# Fitting a nanobody to a ribosomal protein

The surface this nanobody covers is mostly helical, mixing charged side chains with small hydrophobic patches beside a loop and a short strand. It belongs to the target, a sigma 54 modulation/S30EA-like ribosomal protein from Umezawaea.

Target sequence, possibly a single domain: MRHAGQNVIENVQVSLTSKVPGNARDYAVAKIAPLARYAPGSVDLAAVRLTTTAGRRARPLVVAHARLTVNGAGLNAEVTASTYTEAIDQLHDRMRDLLLKSHD

Starting nanobody: EVQLVESGGGLVQAGGSLRLSCAASGSISNVDALGWYRQAPGKQRVVVASILSGDIPLYSNSVKGRFTISRDNAKNTVYLQMNSLKPEDTAVYYCWLITRSRGFYWGQGTQVTVSS

Predicted starting complex, target first:
Amino acid sequence: MRHAGQNVIENVQVSLTSKVPGNARDYAVAKIAPLARYAPGSVDLAAVRLTTTAGRRARPLVVAHARLTVNGAGLNAEVTASTYTEAIDQLHDRMRDLLLKSHD
Amino acid sequence: EVQLVESGGGLVQAGGSLRLSCAASGSISNVDALGWYRQAPGKQRVVVASILSGDIPLYSNSVKGRFTISRDNAKNTVYLQMNSLKPEDTAVYYCWLITRSRGFYWGQGTQVTVSS
């Protein structure tokens, strides 16, 4: 008996600036796609943007922004962290929380 | 550091089946997530199947009901059973994992080609 699992977001589109390492795209896809399990409906698109900005102590920071389209409505979150993995993980957690609140 | 090696790809006719394997050099029992990407020619990698720690497997809508992800923690191996293959499943398939310390690893990929 084969059981279907929950959907992932198949349409995850990631844009990076040239200063963000290229493997950040694959990390973002891996972490964002499973957010569908928290959504009250289908997620048609997840648009993720990764950029850098000036940080404290002269270290660049990563800014991660996501927009998820759920049943035609948009959910947005933005986070800033010292590395792309941290930024994407925080973005995932922030978006999960928004999706869970949308269930009520 | 974890190394991943995919195998089991090949050429198969539409409607056929393949089982992909992904051997990990270290324990997979305590990871944050693991799964499979695929990358078709000219397209970016997309998640096909994923298991989050302790969770039910997740699938893209295009493969749901046809593909099954599983793992054998004793063998440090992840599997993708692919049934009812279609030409649009033609891609390089990569397994990946993310450790709880945010280590992110993937293999070199294995080619799957589905002919009509």
């Amino acid at each position: 008996m084969r059981h279907a699992g929950q959907n992932v977001i198949e349409n995850v589109q990631v844009s990076l600036t040239s200063k963000v390492p290229g493997n950040a795209r694959d990390y973002a896809v891996a972490k964002i796609a499973p957010l569908a399990r928290y959504a009250p409906g289908s997620v048609d698109l997840a648009a993720v943007r990764l950029t850098t900005t000036a940080g404290r102590r002269a270290r660049p920071l990563v800014v991660a922004h996501a927009r998820l389209t759920v049943n035609g409505a948009g959910l947005n979150a933005e986070v800033t962290a010292s590395t792309y993995t941290e930024a994407i993980d925080q973005l995932h957690d922030r978006m999960r929380d928004l999706l869970l609140k949308s269930h009520d | 550091e974890v190394q991943l090696v995919e195998s089991g790809g090949g050429l198969v006719q539409a409607g056929g089946s393949l089982r992909l394997s992904c051997a990990a050099s270290g324990s997979i029992s305590n990871v944050d997530a693991l799964g499979w990407y695929r990358q078709a020619p000219g397209k970016q990698r997309v998640v096909v199947a994923s298991i989050l720690s302790g969770d039910i497997p997740l699938y893209s809508n295009s493969v749901k009901g046809r593909f099954t992800i599983s793992r054998d923690n004793a063998k440090n191996t992840v599997y993708l059973q692919m049934n009812s293959l279609k030409p649009e499943d033609t891609a390089v398939y990569y397994c990946w994992l993310i450790t709880r310390s945010r280590g992110f690893y993937w293999g070199q990929g294995t080619q799957v080609t589905v002919s009509s």

All structures and binding outcomes here are computed, not measured. Residues are numbered sequentially along each chain, without an antibody numbering scheme. Each round makes replacements in the parent, the best binder so far.

## Round 1

Which direction does predicted binding move with L52D and F104H? Sharply downward. The parent's L52 rests on target P34 and R37, and its F104 on target D26 and Y27. Making both more polar may weaken that packing, though the variant has no reliable pose to inspect.

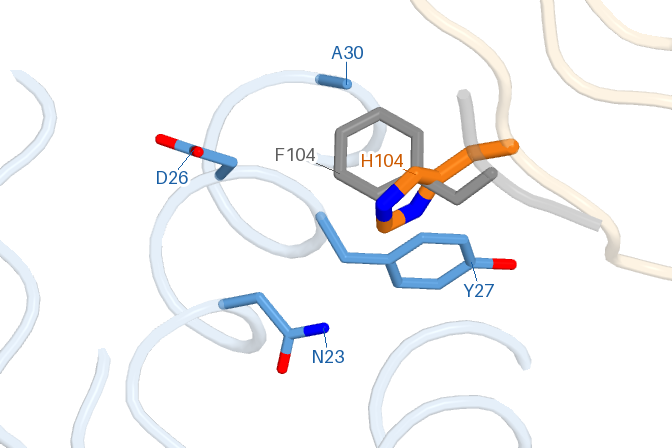
F104H near target N23, D26, Y27 and A30, with the old side chain gray, the new orange and target residues blue. Throughout, dashed lines are the polar contacts of just the one model drawn; only those that persist from model to model count as bonds in the text.

## Round 2

Would the binder be expected to bind better or worse after L52F and I98W? Far worse. In the parent's CDR3 loop, I98 lies against target Y27 and K31. Both replacements add aromatic bulk, so crowding could explain why no dependable pose emerges.

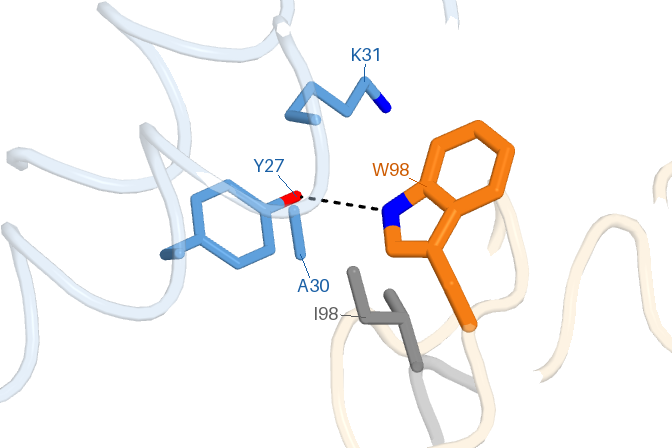
I98W beside target Y27, A30 and K31.

## Round 3

Would L52I and R102T help or hurt the modelled interaction? Hurt, badly. The parent's R102 lies along target T85 and E86 and forms a salt bridge with D89. Threonine lacks the reach and charge for that, although the altered branching at binder position 52 may matter too.

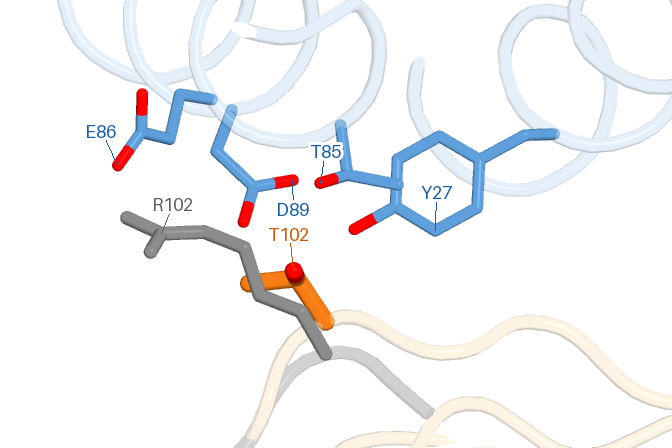
R102T overlaid on the parent's pose, near target T85, E86 and D89.

## Round 4

Where does predicted binding go with D55G and L58A? Nowhere much, so the parent stays. Binder position 55 has no steady contact before or after. L58 covers target Q6, V8, P34 and R37, whereas alanine only grazes N7 and V8. The contacts do not explain why this costs so little.

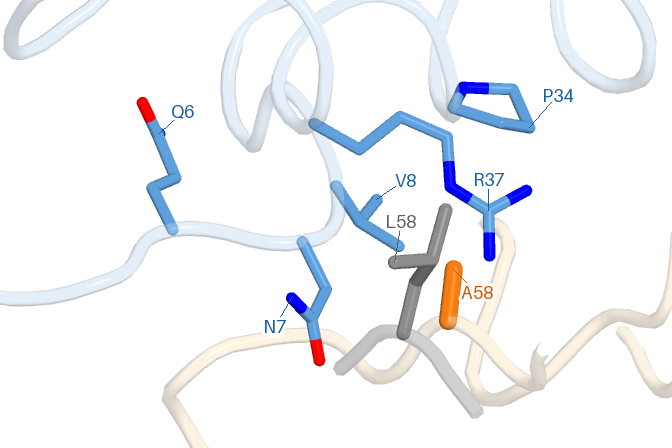
L58A among target Q6, N7, V8, P34 and R37.

## Round 5

Is binding predicted to be better or worse after P57R and I98L? Much worse, with no clear pose. The parent's P57 makes a backbone hydrogen bond with target Q6. Removing proline may loosen the CDR2 loop, while leucine may fit target Y27 and K31 less well.

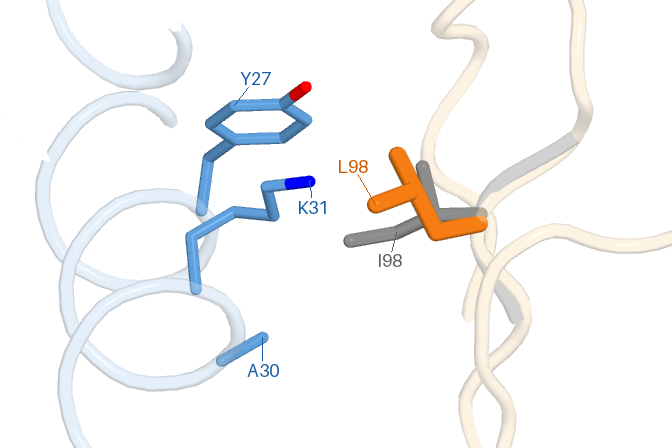
I98L overlaid on the parent's pose, beside target Y27, A30 and K31.

## Round 6

Do Y59W and F104Y help or hurt the computed interaction? They hurt greatly. The parent's Y59 touches target A4 and makes backbone hydrogen bonds with Q6 and V8. Both positions stay aromatic, but a larger ring system or an added hydroxyl may not fit.

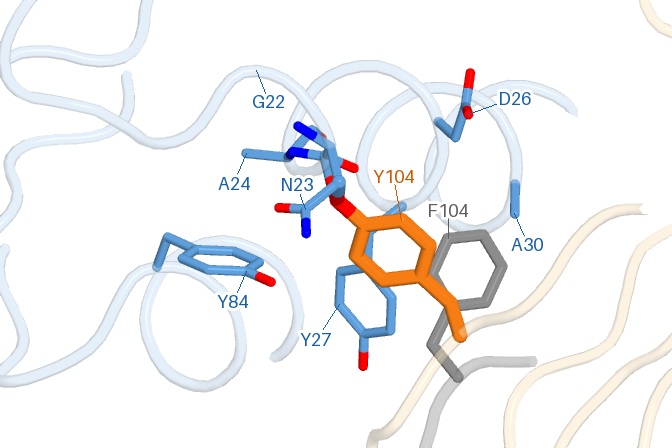
F104Y near target N23, D26, Y27 and Y84.

## Round 7

Which way do I98R and F104T move predicted binding? Steeply down. Both original side chains press on target Y27. Arginine would bring positive charge near target K31, and threonine offers less nonpolar surface, either of which could unsettle the complex.

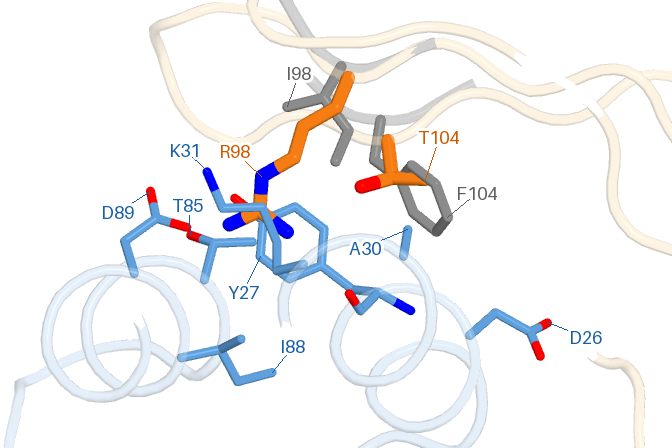
I98R and F104T overlaid on the parent's pose, near target D26, Y27 and K31.

## Round 8

Should we expect better or worse binding after Y59K and F104D? Far worse. The binder loses the rings that meet target A4, D26 and Y27. Aspartate may also repel target D26, though no trustworthy pose confirms this.

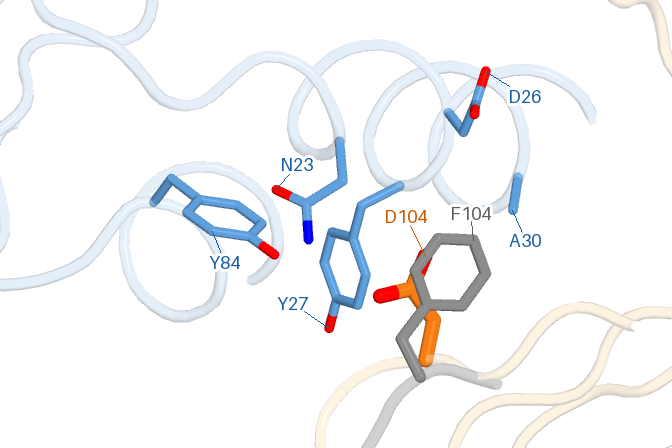
F104D overlaid on the parent's pose, near target N23, D26 and Y27.

## Round 9

Would L52R and L58K help or hurt predicted binding? Hurt, severely. Both parent leucines lean on target P34 and R37. Two positive side chains beside that arginine plausibly trade packing for repulsion.

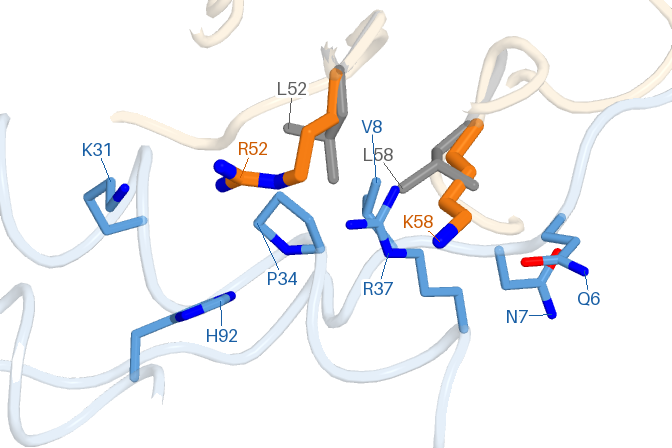
L58K and L52R overlaid on the parent's pose, around target V8, P34 and R37.

## Round 10

In which direction do R102K and F104E take modelled binding? Far downward. Lysine keeps the charge but may not reproduce arginine's salt bridge to target D89. Glutamate replaces a packing ring with an acid near acidic target D26, another possible cause.

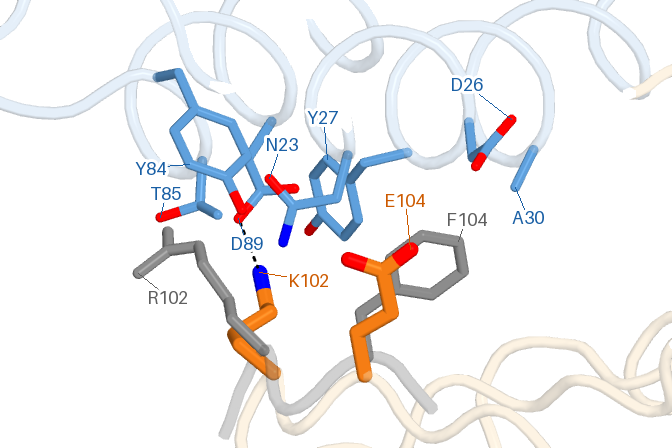
R102K and F104E with target D26, Y27, T85 and D89.

## Round 11

Is the binder predicted to bind better or worse after D32E and Y59S? Better, and this becomes the parent. D32's salt bridge to target K31 dwindles to a glancing contact with glutamate. Serine keeps the backbone hydrogen bond to target V8 but loses the one to Q6 and the packing on A4. Binder K64 also loses its hydrogen bond to target G5. These losses leave the gain unexplained.

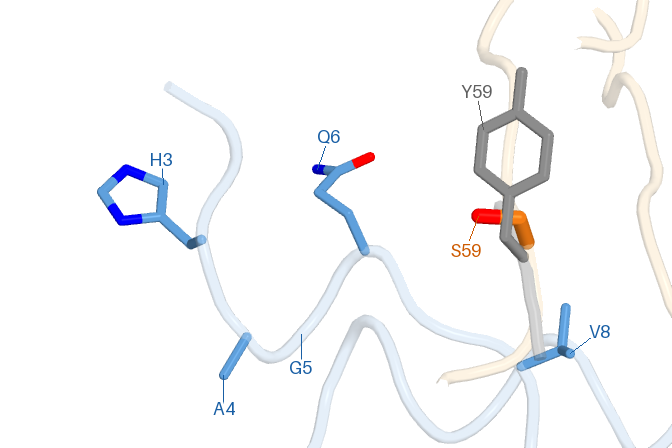
Y59S alongside target A4, G5, Q6 and V8.

## Round 12

Do L58I and R102H help or hurt the modelled interaction? They hurt greatly, leaving no reliable pose. Isoleucine changes the shape offered to target V8, P34 and R37. Histidine, shorter than arginine and mostly neutral, is unlikely to preserve the salt bridge to target D89.

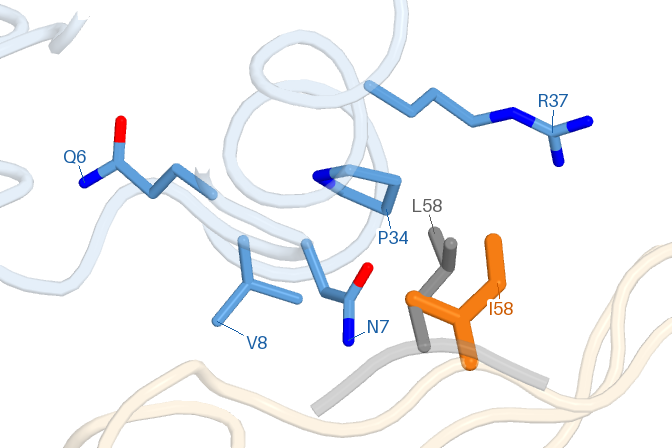
L58I near target V8, P34 and R37.

## Round 13

Where do I56W and I98L send predicted binding? Sharply down. The parent's I56 sits against target R37, where tryptophan may be too bulky. I98L again accompanies a large loss, suggesting that shape matters beside target Y27 and K31, but it has not been tested alone.

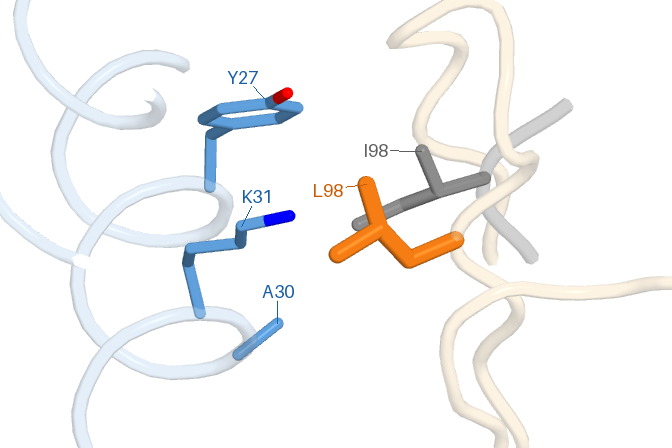
I98L with target Y27, A30 and K31.

## Round 14

Would computed binding be better or worse after I56E and I98Y? Much worse. Glutamate could in principle pair with target R37, but no convincing pose appears. Lost nonpolar packing there, or tyrosine's bulk against target Y27 and K31, may outweigh any attraction.

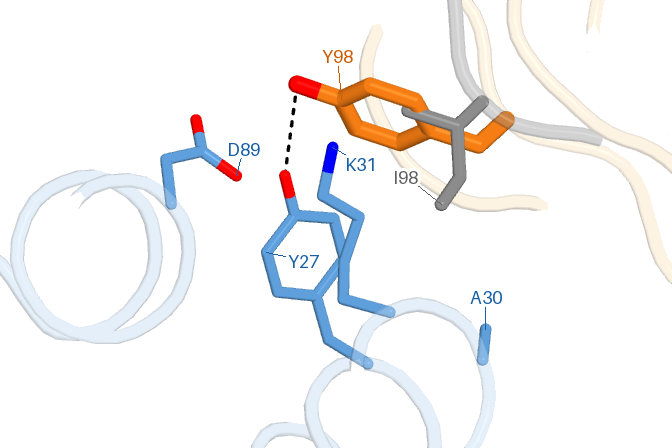
I98Y near target Y27, A30, K31 and D89.

## Round 15

Would L52Q and P57I help or hurt the predicted interaction? Help, and both are carried forward. Glutamine keeps leucine's packing against target P34 but not R37. Isoleucine only brushes target Q6, as proline does in the parent, and binder V47 loses its packing against target V8. Position 52 can evidently accept a polar side chain, though these contacts do not account for the improvement.

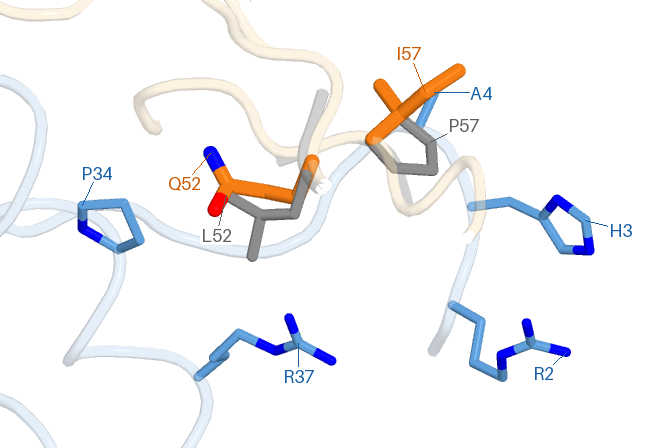
L52Q and P57I with target R2, H3, A4, P34 and R37.

## Round 16

Which direction does modelled binding move with Q52N and S59L? Steeply downward. Asparagine is one carbon shorter than glutamine and may fall short of target P34. The parent's S59 skims target Q6, N7 and V8, where leucine might fit awkwardly.

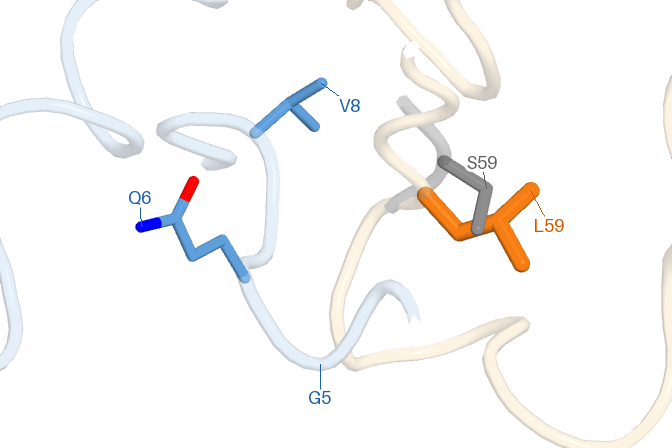
S59L beside target G5, Q6 and V8.

## Round 17

Is binding expected to be better or worse after I56V and F104I? Worse. The smaller valine scarcely reaches target R37, while I104 still lies against target D26 and Y27. Binder R102 and W106 gain packing against target Y27 and D26 respectively, but binder Y37 loses it against A30. A fully hydrophobic side chain at 104 may be enough to preserve the pose.

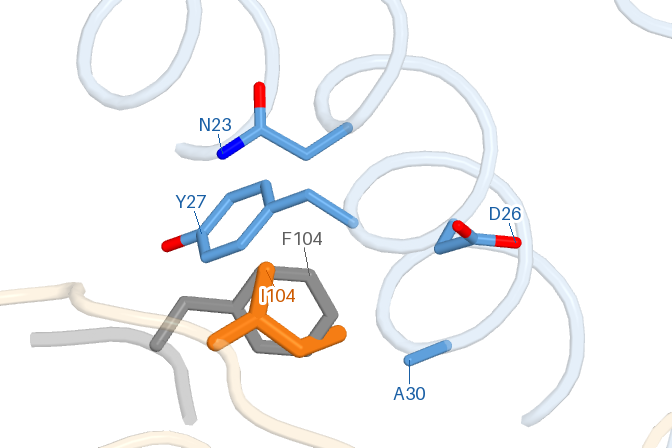
F104I with target N23, D26, Y27 and A30.

## Round 18

Do E32V and I57L help or hurt predicted binding? They hurt badly. Valine gives up the faint contact with target K31, and binder R102 stops packing against target E86. Leucine gains packing against target Q6, N7 and R37, so more contact at one position does not guarantee a better design.

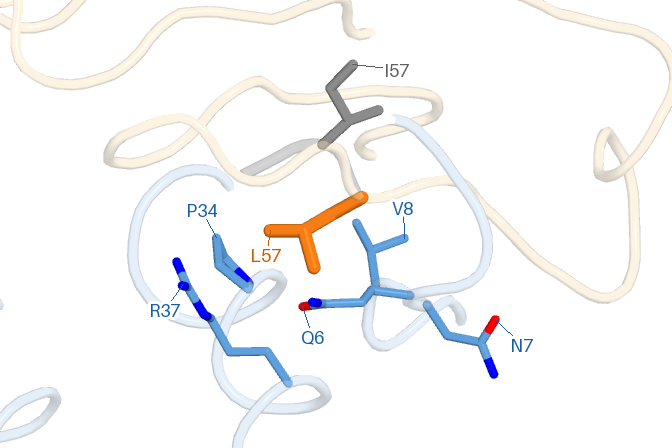
I57L near target Q6, N7 and R37, with the parent overlaid on the variant's pose.

## Round 19

Would predicted binding be better or worse after E32D and A33S? Better, and both are kept. Aspartate restores the salt bridge with target K31, and binder K64 gains a hydrogen bond to target N7. Binder position 33 has no steady target contact either way. The bridge is a plausible cause, but serine could contribute by shaping the CDR1 loop.

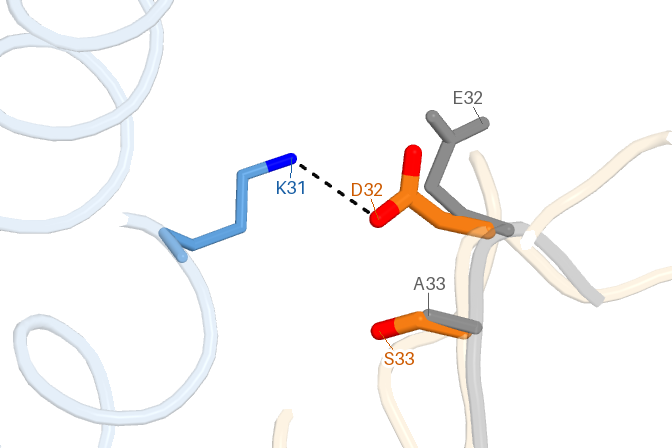
E32D and A33S with target K31.

## What this target wants

The best design comes from round 19 and is predicted to bind far better than the start. It carries A33S, L52Q, P57I and Y59S, with position 32 back to aspartate.

Final sequence: EVQLVESGGGLVQAGGSLRLSCAASGSISNVDSLGWYRQAPGKQRVVVASIQSGDIILSSNSVKGRFTISRDNAKNTVYLQMNSLKPEDTAVYYCWLITRSRGFYWGQGTQVTVSS

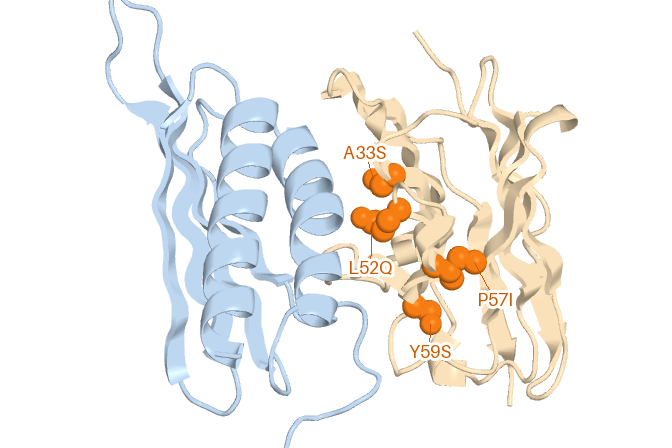
The final complex, with the target pale blue, the binder pale orange and side chains that differ from the start as orange spheres.

Because replacements come in pairs, preferences at single positions are inferences. The predictions favor an unchanged CDR3: hydrophobic I98 and F104 against target Y27, W96 on target A30, and R102 reaching target D89. In CDR1 they favor an acid, probably aspartate, at 32 opposite target K31.

In CDR2, they favor Q52 on target P34, I56 on target R37, isoleucine at 57 and a small serine at 59. L58 covers target V8, P34 and R37, although alanine is tolerated alongside D55G.

The framework, never varied, supplies much of the remaining modelled interface. Binder Y37 and V47 pack against the helix around target V29, R45 pairs with target D26, and residues 60 to 62 hydrogen-bond to target E10.

The predictions argue against bulk or charge at binder positions 56 and 98, polar groups at 104, and giving up arginine at 102. Even swaps between leucine and isoleucine deserve caution on this surface.